# Tuning an antibody against an EF-Tu C-terminal domain-containing protein

The starting design is an antibody Fv that sits on its target mainly through the three heavy-chain CDR loops, with help from the light chain. The target is a translation elongation factor EFTu/EF1A C-terminal domain-containing protein from Alphaproteobacteria.

Target sequence: MDGDVIRIRAMIRLLGAFEGGRPSPIRGSYRPSHNFFGPADRAMMIGFIDLPEGSELRPGESMEASIAFWQAPGLDELLHPGRQWRIQEGLRLVGIGTVLAVLPPGEDQ

Starting antibody: VH: DVQLQESGPGLVKPSQSLSLTCSVTGYSITDTFLWSWIRQFPGNKLEWMGYINVDGNTKFNPSLKSRFSITRDTSKNQFFLKLNSVTTEDTATYYCTRYDFLSPSLDFWGQGTSVTVSS VL: DIQLTQTTSSLSASLGDRVTISCRASQDISNELNWYQQKPDGTVKLLIYYASNLASGVPSRFTASGSGRDYSLAISNLEQEDIATYFCQQSESLPATFGGGTKLEIK

The predicted pose of the binder on its target:
């Protein structure tokens, strides 16, 4: 089975109500669309945002989280510390990610 | 390096429409920000008027009711305000601004353009 | 709408002084509070975002704190360039709103 993922730590900010964000918090494993290219670009990366046990992220808040991205052509060149990207539900912008670190294979820290 | 510049008429007659342009350089208005209009009345009161987002969707201050709209021309990297049926109470300095989700705040402001509504 | 109150509309201070400007919200705004400086020529600059973070290029003599409904901006070692009007602003809810401003003069 495909176990080829790139793991990162990132700062995740959800848009608040003023910004047009989602109405409810996220918890556990969250599976939005990840857009590194542009708002008109439909190419999305597949990634799973895992929040720490018992925590939640509310609209308007930021949190460090681990993310596992499925490998895709060029993804390794996109993922570097300081890189920002759009977190989307469908085409709707709901958050912003900022890469903090790219993790070695099989490690979570 | 990001710059916003307001332009448009400085004088508008009551009952007419006010139209202003914000020209943006150093960043694309189709990227991850909210492009906003703020006005400042005589006596310094600031009012958030509304924004247009990356998808072209808008949110407006309810105080403006149905008189207000924001549009954009992405090929010119400009966004616009239109305020219909103006009165002397719409006399103000108008600012265009950028809202950055990461801060979150209005991180770049234009210089402001003064608009007087008078016969 | 969330009302922001800056009870001091103007203040006068000497070079080198420290001043504090207050902003009180009509309800909890969860640190969604920013501070802006408006110079006499009308130009506006972001100073502080999310209650306490310095914006890029802002001198460290500007500090801010607060939570819930009560927020403050402090300016230490006042300089001539600090002559301005200072506004707080919230974006916890629609519509975003501003305080009435505090005009700072250097005597």
């Amino acid at each position: 089975m495909d176990g080829d993922v790139i793991r990162i730590r990132a700062m995740i900010r959800l848009l608040g109500a003023f910004e047009g964000g989602r109405p409810s918090p996220i918890r556990g494993s969250y599976r939005p669309s990840h857009n590194f290219f542009g708002p008109a670009d439909r190419a999305m990366m597949i990634g799973f945002i895992d929040l720490p046990e018992g925590s939640e992220l509310r609209p308007g808040e930021s949190m460090e989280a681990s993310i596992a991205f499925w490998q895709a052509p060029g993804l390794d060149e996109l993922l570097h510390p300081g890189r920002q990207w759009r977190i989307q539900e469908g085409l709707r912008l709901v958050g912003i990610g900022t890469v903090l670190a790219v993790l070695p294979p099989g490690e979570d820290q | 390096d990001v710059q916003l510049q307001e332009s448009g008429p400085g004088l508008v007659k009551p009952s007419q429409s006010l139209s202003l342009t914000c020209s943006v350089t150093g960043y694309s208005i189709t990227d991850t920000f909210l492009w906003s209009w703020i006005r400042q009345f005589p006596g310094n009161k600031l009012e958030w008027m509304g924004y247009i987002n990356v998808d072209g969707n808008t949110k407006f201050n309810p105080s403006l009711k149905s008189r207000f709209s924001i549009t954009r021309d992405t090929s010119k990297n400009q966004f616009f305000l239109k305020l219909n049926s103006v009165t002397t109470e719409d006399t103000a300095t108008y600012y265009c601004t950028r809202y950055d989700f990461l801060s979150p705040s209005l991180d770049f402001w234009g210089q402001g353009t003064s608009v007087t509504v008078s016969s | 709408d969330i009302q922001l109150t800056q009870t001091t509309s103007s203040l006068s201070a000497s070079l080198g002084d420290r001043v504090t400007i207050s902003c009180r919200a009509s309800q909890d705004i969860s640190n969604e509070l920013n501070w802006y400086q408006q110079k006499p020529d009308g130009t506006v600059k972001l100073l502080i975002y999310y209650a306490s973070n310095l914006a890029s290029g802002v001198p460290s003599r500007f500090t801010a704190s607060g939570s819930g409904r009560d927020y403050s901006l402090a300016i230490s070692n006042l300089e001539q360039e600090d002559i301005a009007t200072y506004f707080c602003q919230q974006s916890e809810s629609l519509p975003a709103t501003f305080g009435g401003g505090t005009k700072l003069e250097i005597k």

Residues are numbered sequentially along each chain, not by an antibody convention. Both chains surround the target's helical Phe18, and the heavy chain also meets neighbouring Glu19. Nearby strands present Arg13 and Arg86, each paired with an acidic antibody residue, and a hydrophobic patch around Ile96.

All structures and effects described here are computed predictions, not measurements. Each mutant is compared with the parent sequence, meaning the best design up to that point.

## 1. Heavy-chain L102R

Leu102, in CDR-H3, packs against the target's Gln84 and Ile96. With arginine here, the mutant ranks worse and is set aside. No reliable pose emerges, but a charged side chain is probably a poor partner for the hydrophobic Ile96.

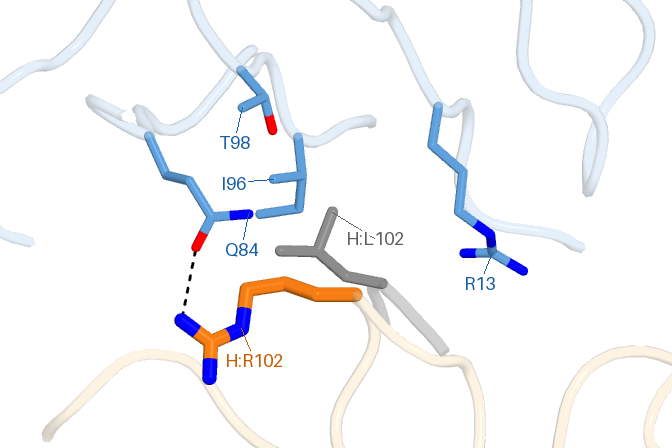
Heavy-chain L102R near target Gln84 and Ile96, with the old side chain gray, the new one orange and target residues blue. Each close-up shows one of several predicted models, with close polar atoms joined by dashes; the description keeps to bonds found in a majority of the models.

## 2. Light-chain S91A and A96G

Ser91 and Ala96, both in CDR-L3, lie against the target's Phe18. Trimming them together lowers predicted affinity and leaves the pose uncertain. Losing a hydroxyl and a methyl group may loosen the pocket around the ring, though either change could be responsible.

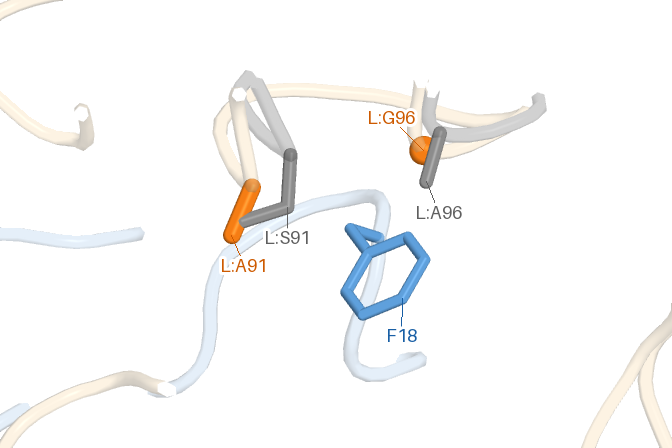
Light-chain S91A and A96G beside target Phe18.

## 3. Heavy-chain Y51A

Tyr51, in CDR-H2, packs on the target's Phe18 and hydrogen-bonds to its backbone. The modelled interaction gets weaker with alanine. The new contacts cannot be trusted, but a methyl group can supply neither the broad ring surface nor the hydrogen bond.

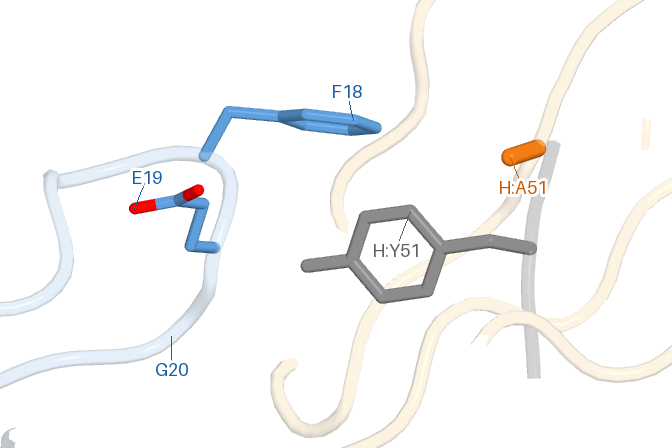
Heavy-chain Y51A with target Phe18, Glu19 and Gly20.

## 4. Heavy-chain L102P

Proline now replaces the leucine that rests on the target's Gln84 and Ile96. This mutant ranks far worse, with no dependable pose. Proline has less reach than leucine and restricts the backbone, so it may distort CDR-H3 as well as give up packing.

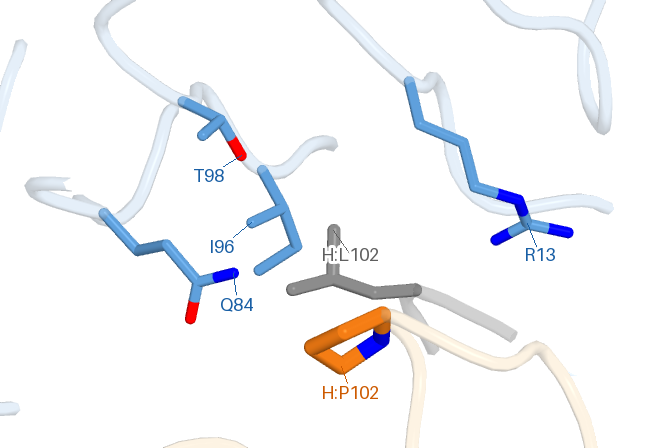
Heavy-chain L102P laid onto the parent's pose, near target Gln84 and Ile96.

## 5. Heavy-chain Y99M

Tyr99, in CDR-H3, packs against the target's Phe18 and Glu19 and hydrogen-bonds to Glu19. Predicted affinity is much lower with methionine, and the antibody's placement becomes unclear. A flexible, nonpolar side chain probably cannot stand in for a rigid ring tipped with a hydrogen-bond donor.

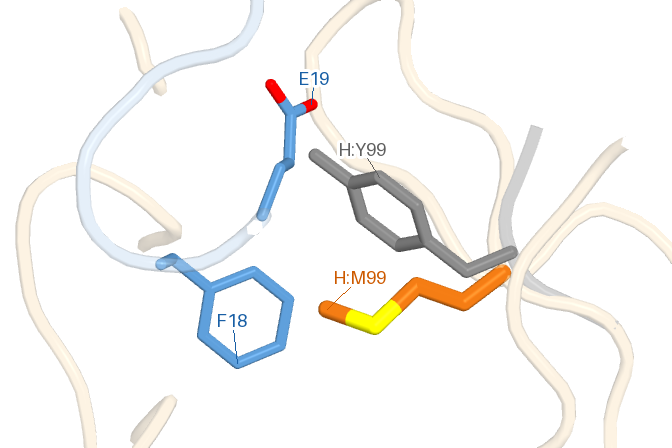
Heavy-chain Y99M overlaid on the parent's pose, with target Phe18 and Glu19.

## 6. Heavy-chain T32S and Y51E

Thr32, in CDR-H1, hydrogen-bonds to the target's Arg86 and packs against it, Leu93 and Ile96. Tyr51 holds the target's Phe18. The double mutant is predicted to bind far more weakly and has no convincing pose. Glutamate would lose the ring contact and bring negative charge near the target's Glu19, but its effect cannot be separated from the serine's.

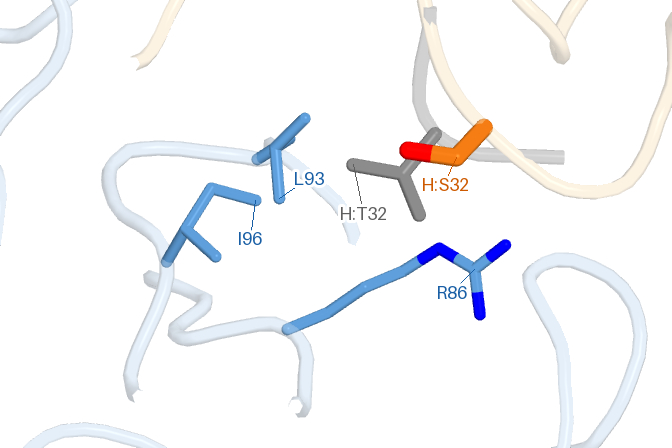
Heavy-chain T32S laid onto the parent's pose, with target Arg86, Leu93 and Ile96.

## 7. Heavy-chain T32D

This time Thr32 alone changes, putting aspartate against the target's Arg86, Leu93 and Ile96. The modelled interaction gets stronger, and T32D enters the parent sequence.

Asp32 forms a salt bridge with Arg86, while the threonine's packing and the salt bridge from heavy-chain Asp31 both disappear. Since one bridge replaces another, the gain may mean that position 32 is better placed to meet the arginine.

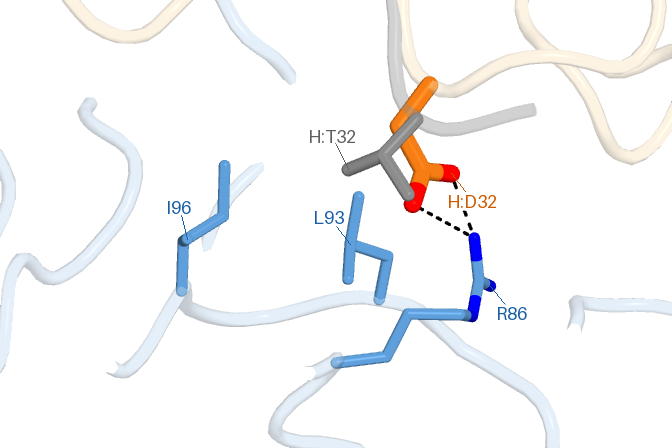
Heavy-chain T32D with target Arg86, Leu93 and Ile96.

## 8. Heavy-chain D55L

Asp55, in CDR-H2, has no consistent contact with the target in this parent. With leucine in its place, the design ranks far worse. Leu55 packs on the target's Phe37, but the whole pose shifts, suggesting that the new contact comes at the expense of a better overall fit.

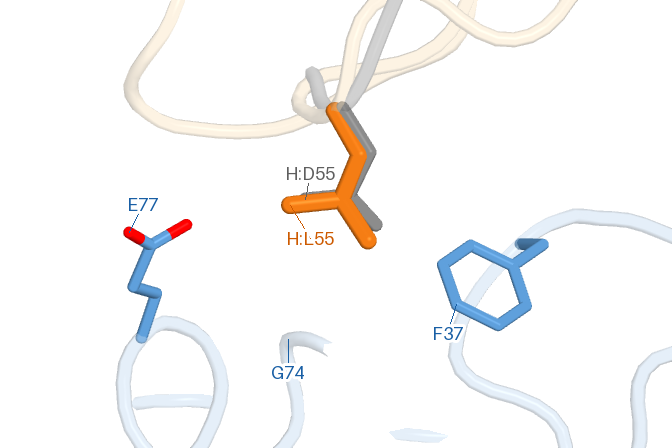
Heavy-chain L55 and the old binder's Asp55 (D55L) overlaid in the new pose, with target Phe37, Gly74 and Glu77.

## 9. Light-chain L94F

Leu94, in CDR-L3, is part of the pocket around the target's Phe18. Phenylalanine leaves predicted affinity about the same, so the parent keeps leucine. Phe94 still packs on Phe18, and heavy-chain Lys59 gains a hydrogen bond to the backbone of the target's Ala17. Either hydrophobic side chain seems adequate here.

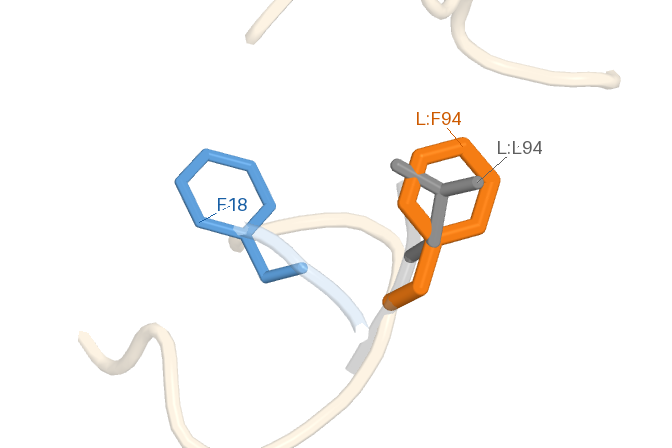
Light-chain L94F beside target Phe18.

## 10. Heavy-chain Y99K and light-chain S91H

Both original residues touch the target's Phe18, and Tyr99 also hydrogen-bonds to Glu19. The modelled interaction becomes much weaker, and no pose is credible. Lysine could in principle pair with Glu19, but it lacks the ring, and histidine may crowd the pocket. Either could account for the loss.

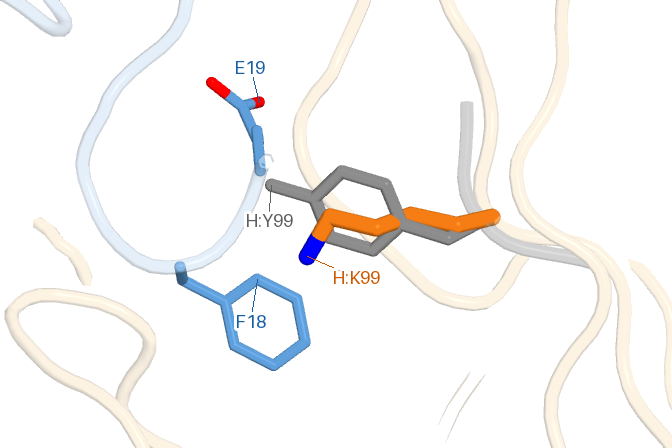
Heavy-chain Y99K superimposed on the parent's pose, with target Phe18 and Glu19.

## 11. Heavy-chain F101L

Phe101, in CDR-H3, packs on the target's Leu15, Glu19, Leu93 and Ile96, and its backbone hydrogen-bonds to Arg13. The leucine mutant is predicted to bind more tightly and becomes the parent, carrying T32D with it.

Leu101 keeps all these contacts except the one with Leu93. The contacts alone do not explain the gain, though a smaller, branched side chain may fit this patch with less strain.

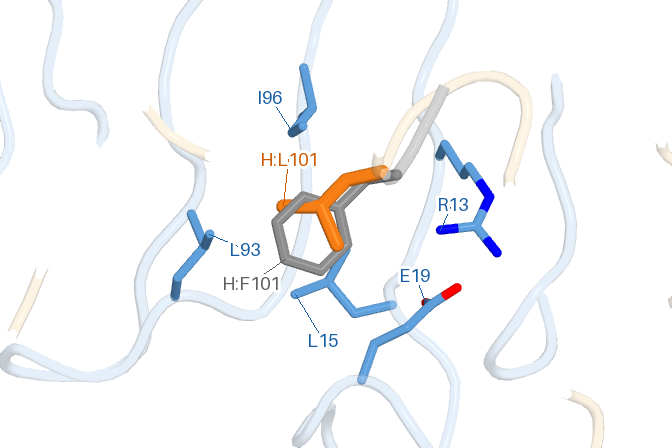
Heavy-chain F101L among target Arg13, Leu15, Glu19, Leu93 and Ile96.

## 12. Heavy-chain L34Y and light-chain S93P

Leu34, in CDR-H1, packs against the target's Glu19, while Ser93, in CDR-L3, only grazes Phe18. Predicted affinity falls sharply, and the pose is unresolved. Tyrosine may be too bulky beside Glu19, or proline may reshape the light-chain loop.

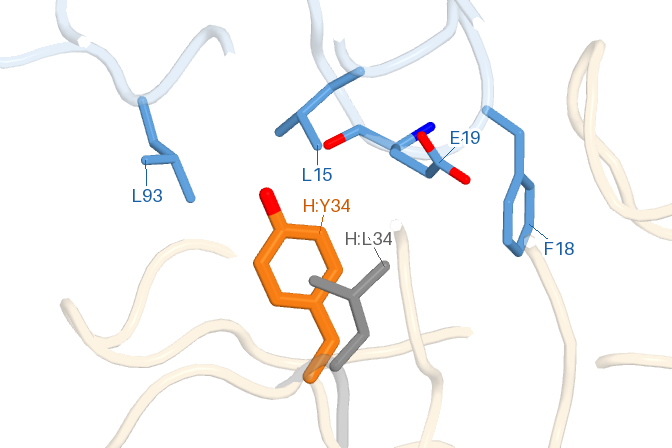
Heavy-chain L34Y laid onto the parent's pose, with target Leu15, Phe18, Glu19 and Leu93.

## 13. Heavy-chain Y99L and light-chain Y50F

Tyr99 contacts the target's Phe18 and Glu19, whereas Tyr50, in CDR-L2, just brushes Gly60. The pair ranks far worse, without a trustworthy pose. Y50F is not tested alone, but the result fits the earlier pattern: methionine, lysine and leucine at position 99 all give up the ring and its hydroxyl.

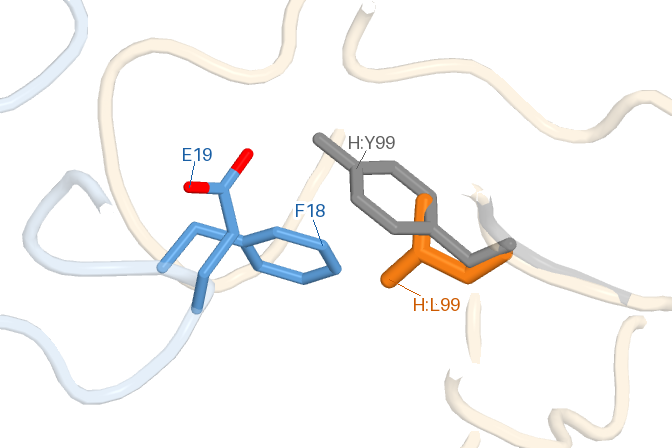
Heavy-chain Y99L overlaid on the parent's pose, with target Phe18 and Glu19.

## 14. Heavy-chain Y51V and light-chain S93G

In this parent, Tyr51 packs on the target's Phe18 and Glu19 and still hydrogen-bonds to the Phe18 backbone. Ser93 hardly reaches Phe18. The mutant is predicted to bind much more weakly, and its placement is uncertain. Valine, like alanine and glutamate, probably cannot replace the tyrosine's contacts, although a more flexible CDR-L3 could contribute.

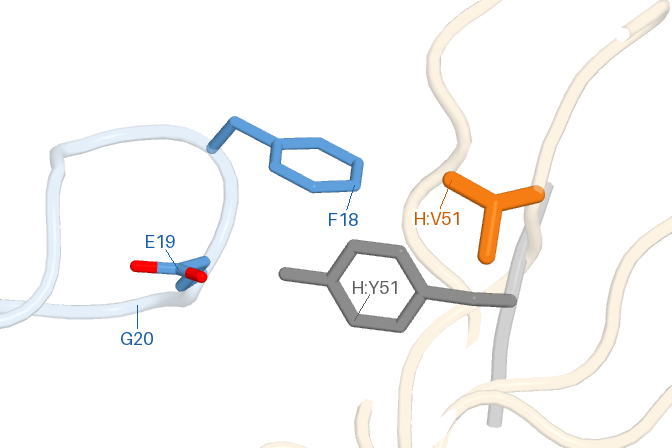
Heavy-chain Y51V with target Phe18, Glu19 and Gly20.

## 15. Heavy-chain D55L and L102Y

Asp55 now forms a salt bridge with the target's Arg86, and Leu102 packs on Ile96. Changing both weakens the modelled interaction, so the parent stays.

Leu55 finds no stable partner, while Tyr102 spreads across the target's Gln84, Trp85 and Ile96. Elsewhere, heavy-chain Asp32 gains contact with the target's Pro39, and light-chain Glu32 regains a salt bridge with Arg13. Heavy-chain Leu101 trades Ile96 for Leu93, and Leu34 loses Glu19. Losing the Asp55 bridge may outweigh the gains, but the tyrosine's own effect is unknown.

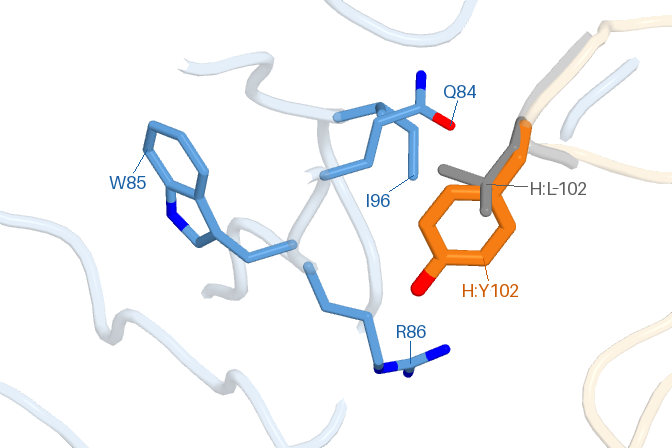
Heavy-chain L102Y, with the old binder laid onto the new pose, beside target Gln84, Trp85, Arg86 and Ile96.

## 16. Light-chain E32H and Y50S

Glu32, in CDR-L1, paired with the target's Arg13 in the starting design, but in this parent it lies close to the like-charged Glu19. Tyr50 makes only glancing contact with the target's Gly60. Predicted affinity is higher, and both changes are kept.

His32 packs on Gly60 and hydrogen-bonds to its backbone, while Ser50 has no lasting target contact. Relief of charge repulsion and the new hydrogen bond are plausible reasons, and serine may make room for histidine. Neither change is tested alone.

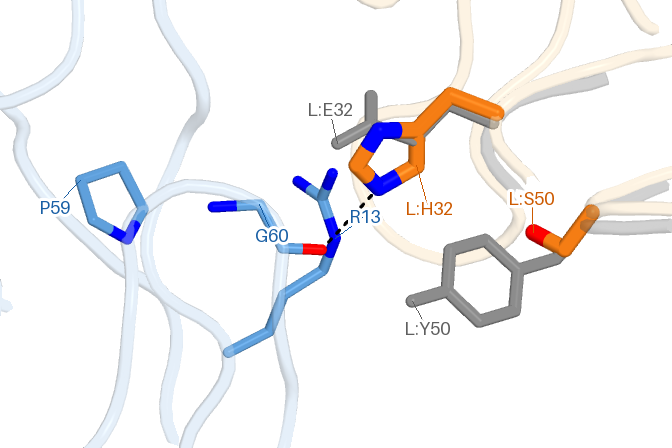
Light-chain E32H and Y50S with target Arg13, Pro59 and Gly60.

## The resulting design

The best design combines heavy-chain T32D and F101L with light-chain E32H and Y50S. It ranks far better than the starting antibody, and its interface is predicted with confidence.

Final antibody: VH: DVQLQESGPGLVKPSQSLSLTCSVTGYSITDDFLWSWIRQFPGNKLEWMGYINVDGNTKFNPSLKSRFSITRDTSKNQFFLKLNSVTTEDTATYYCTRYDLLSPSLDFWGQGTSVTVSS VL: DIQLTQTTSSLSASLGDRVTISCRASQDISNHLNWYQQKPDGTVKLLIYSASNLASGVPSRFTASGSGRDYSLAISNLEQEDIATYFCQQSESLPATFGGGTKLEIK

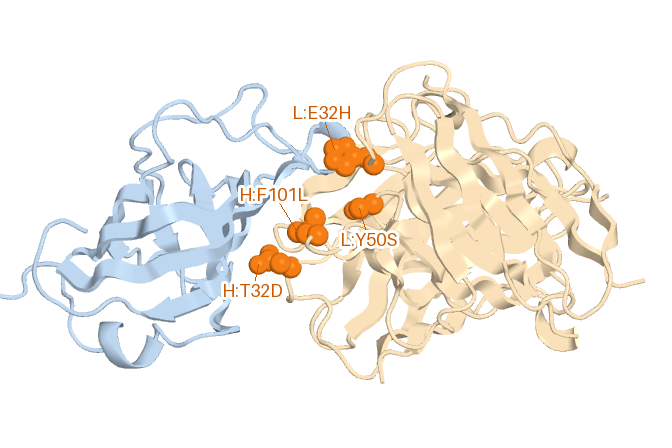
The final complex, with the target pale blue, the antibody pale orange and the changed side chains as orange spheres.

## What this target wants from a binder

Around the target's Phe18 and Glu19, the predictions favor tyrosines at heavy-chain 51 and 99, each providing packing and a hydrogen bond. Every mutant lacking either ranks lower. Heavy-chain Trp48 and light-chain Ser91, Leu94 and Ala96 complete the Phe18 pocket, where position 94 also tolerates phenylalanine, and heavy-chain Leu34 rests on Glu19.

The target's Arg86 is best met, in these models, by aspartates at heavy-chain 32 and 55. Its Leu15 and Ile96 patch suits leucines at heavy-chain 101 and 102, with the backbone of 101 bonding to Arg13. Near the target's Gly60, light-chain His32 and Ser50 are favored as a pair.

The predictions argue against shrinking light-chain 91 and 96 together, placing arginine or proline at heavy-chain 102, or swapping heavy-chain Asp55 for leucine. They also suggest keeping unpaired negative charge away from the target's Glu19.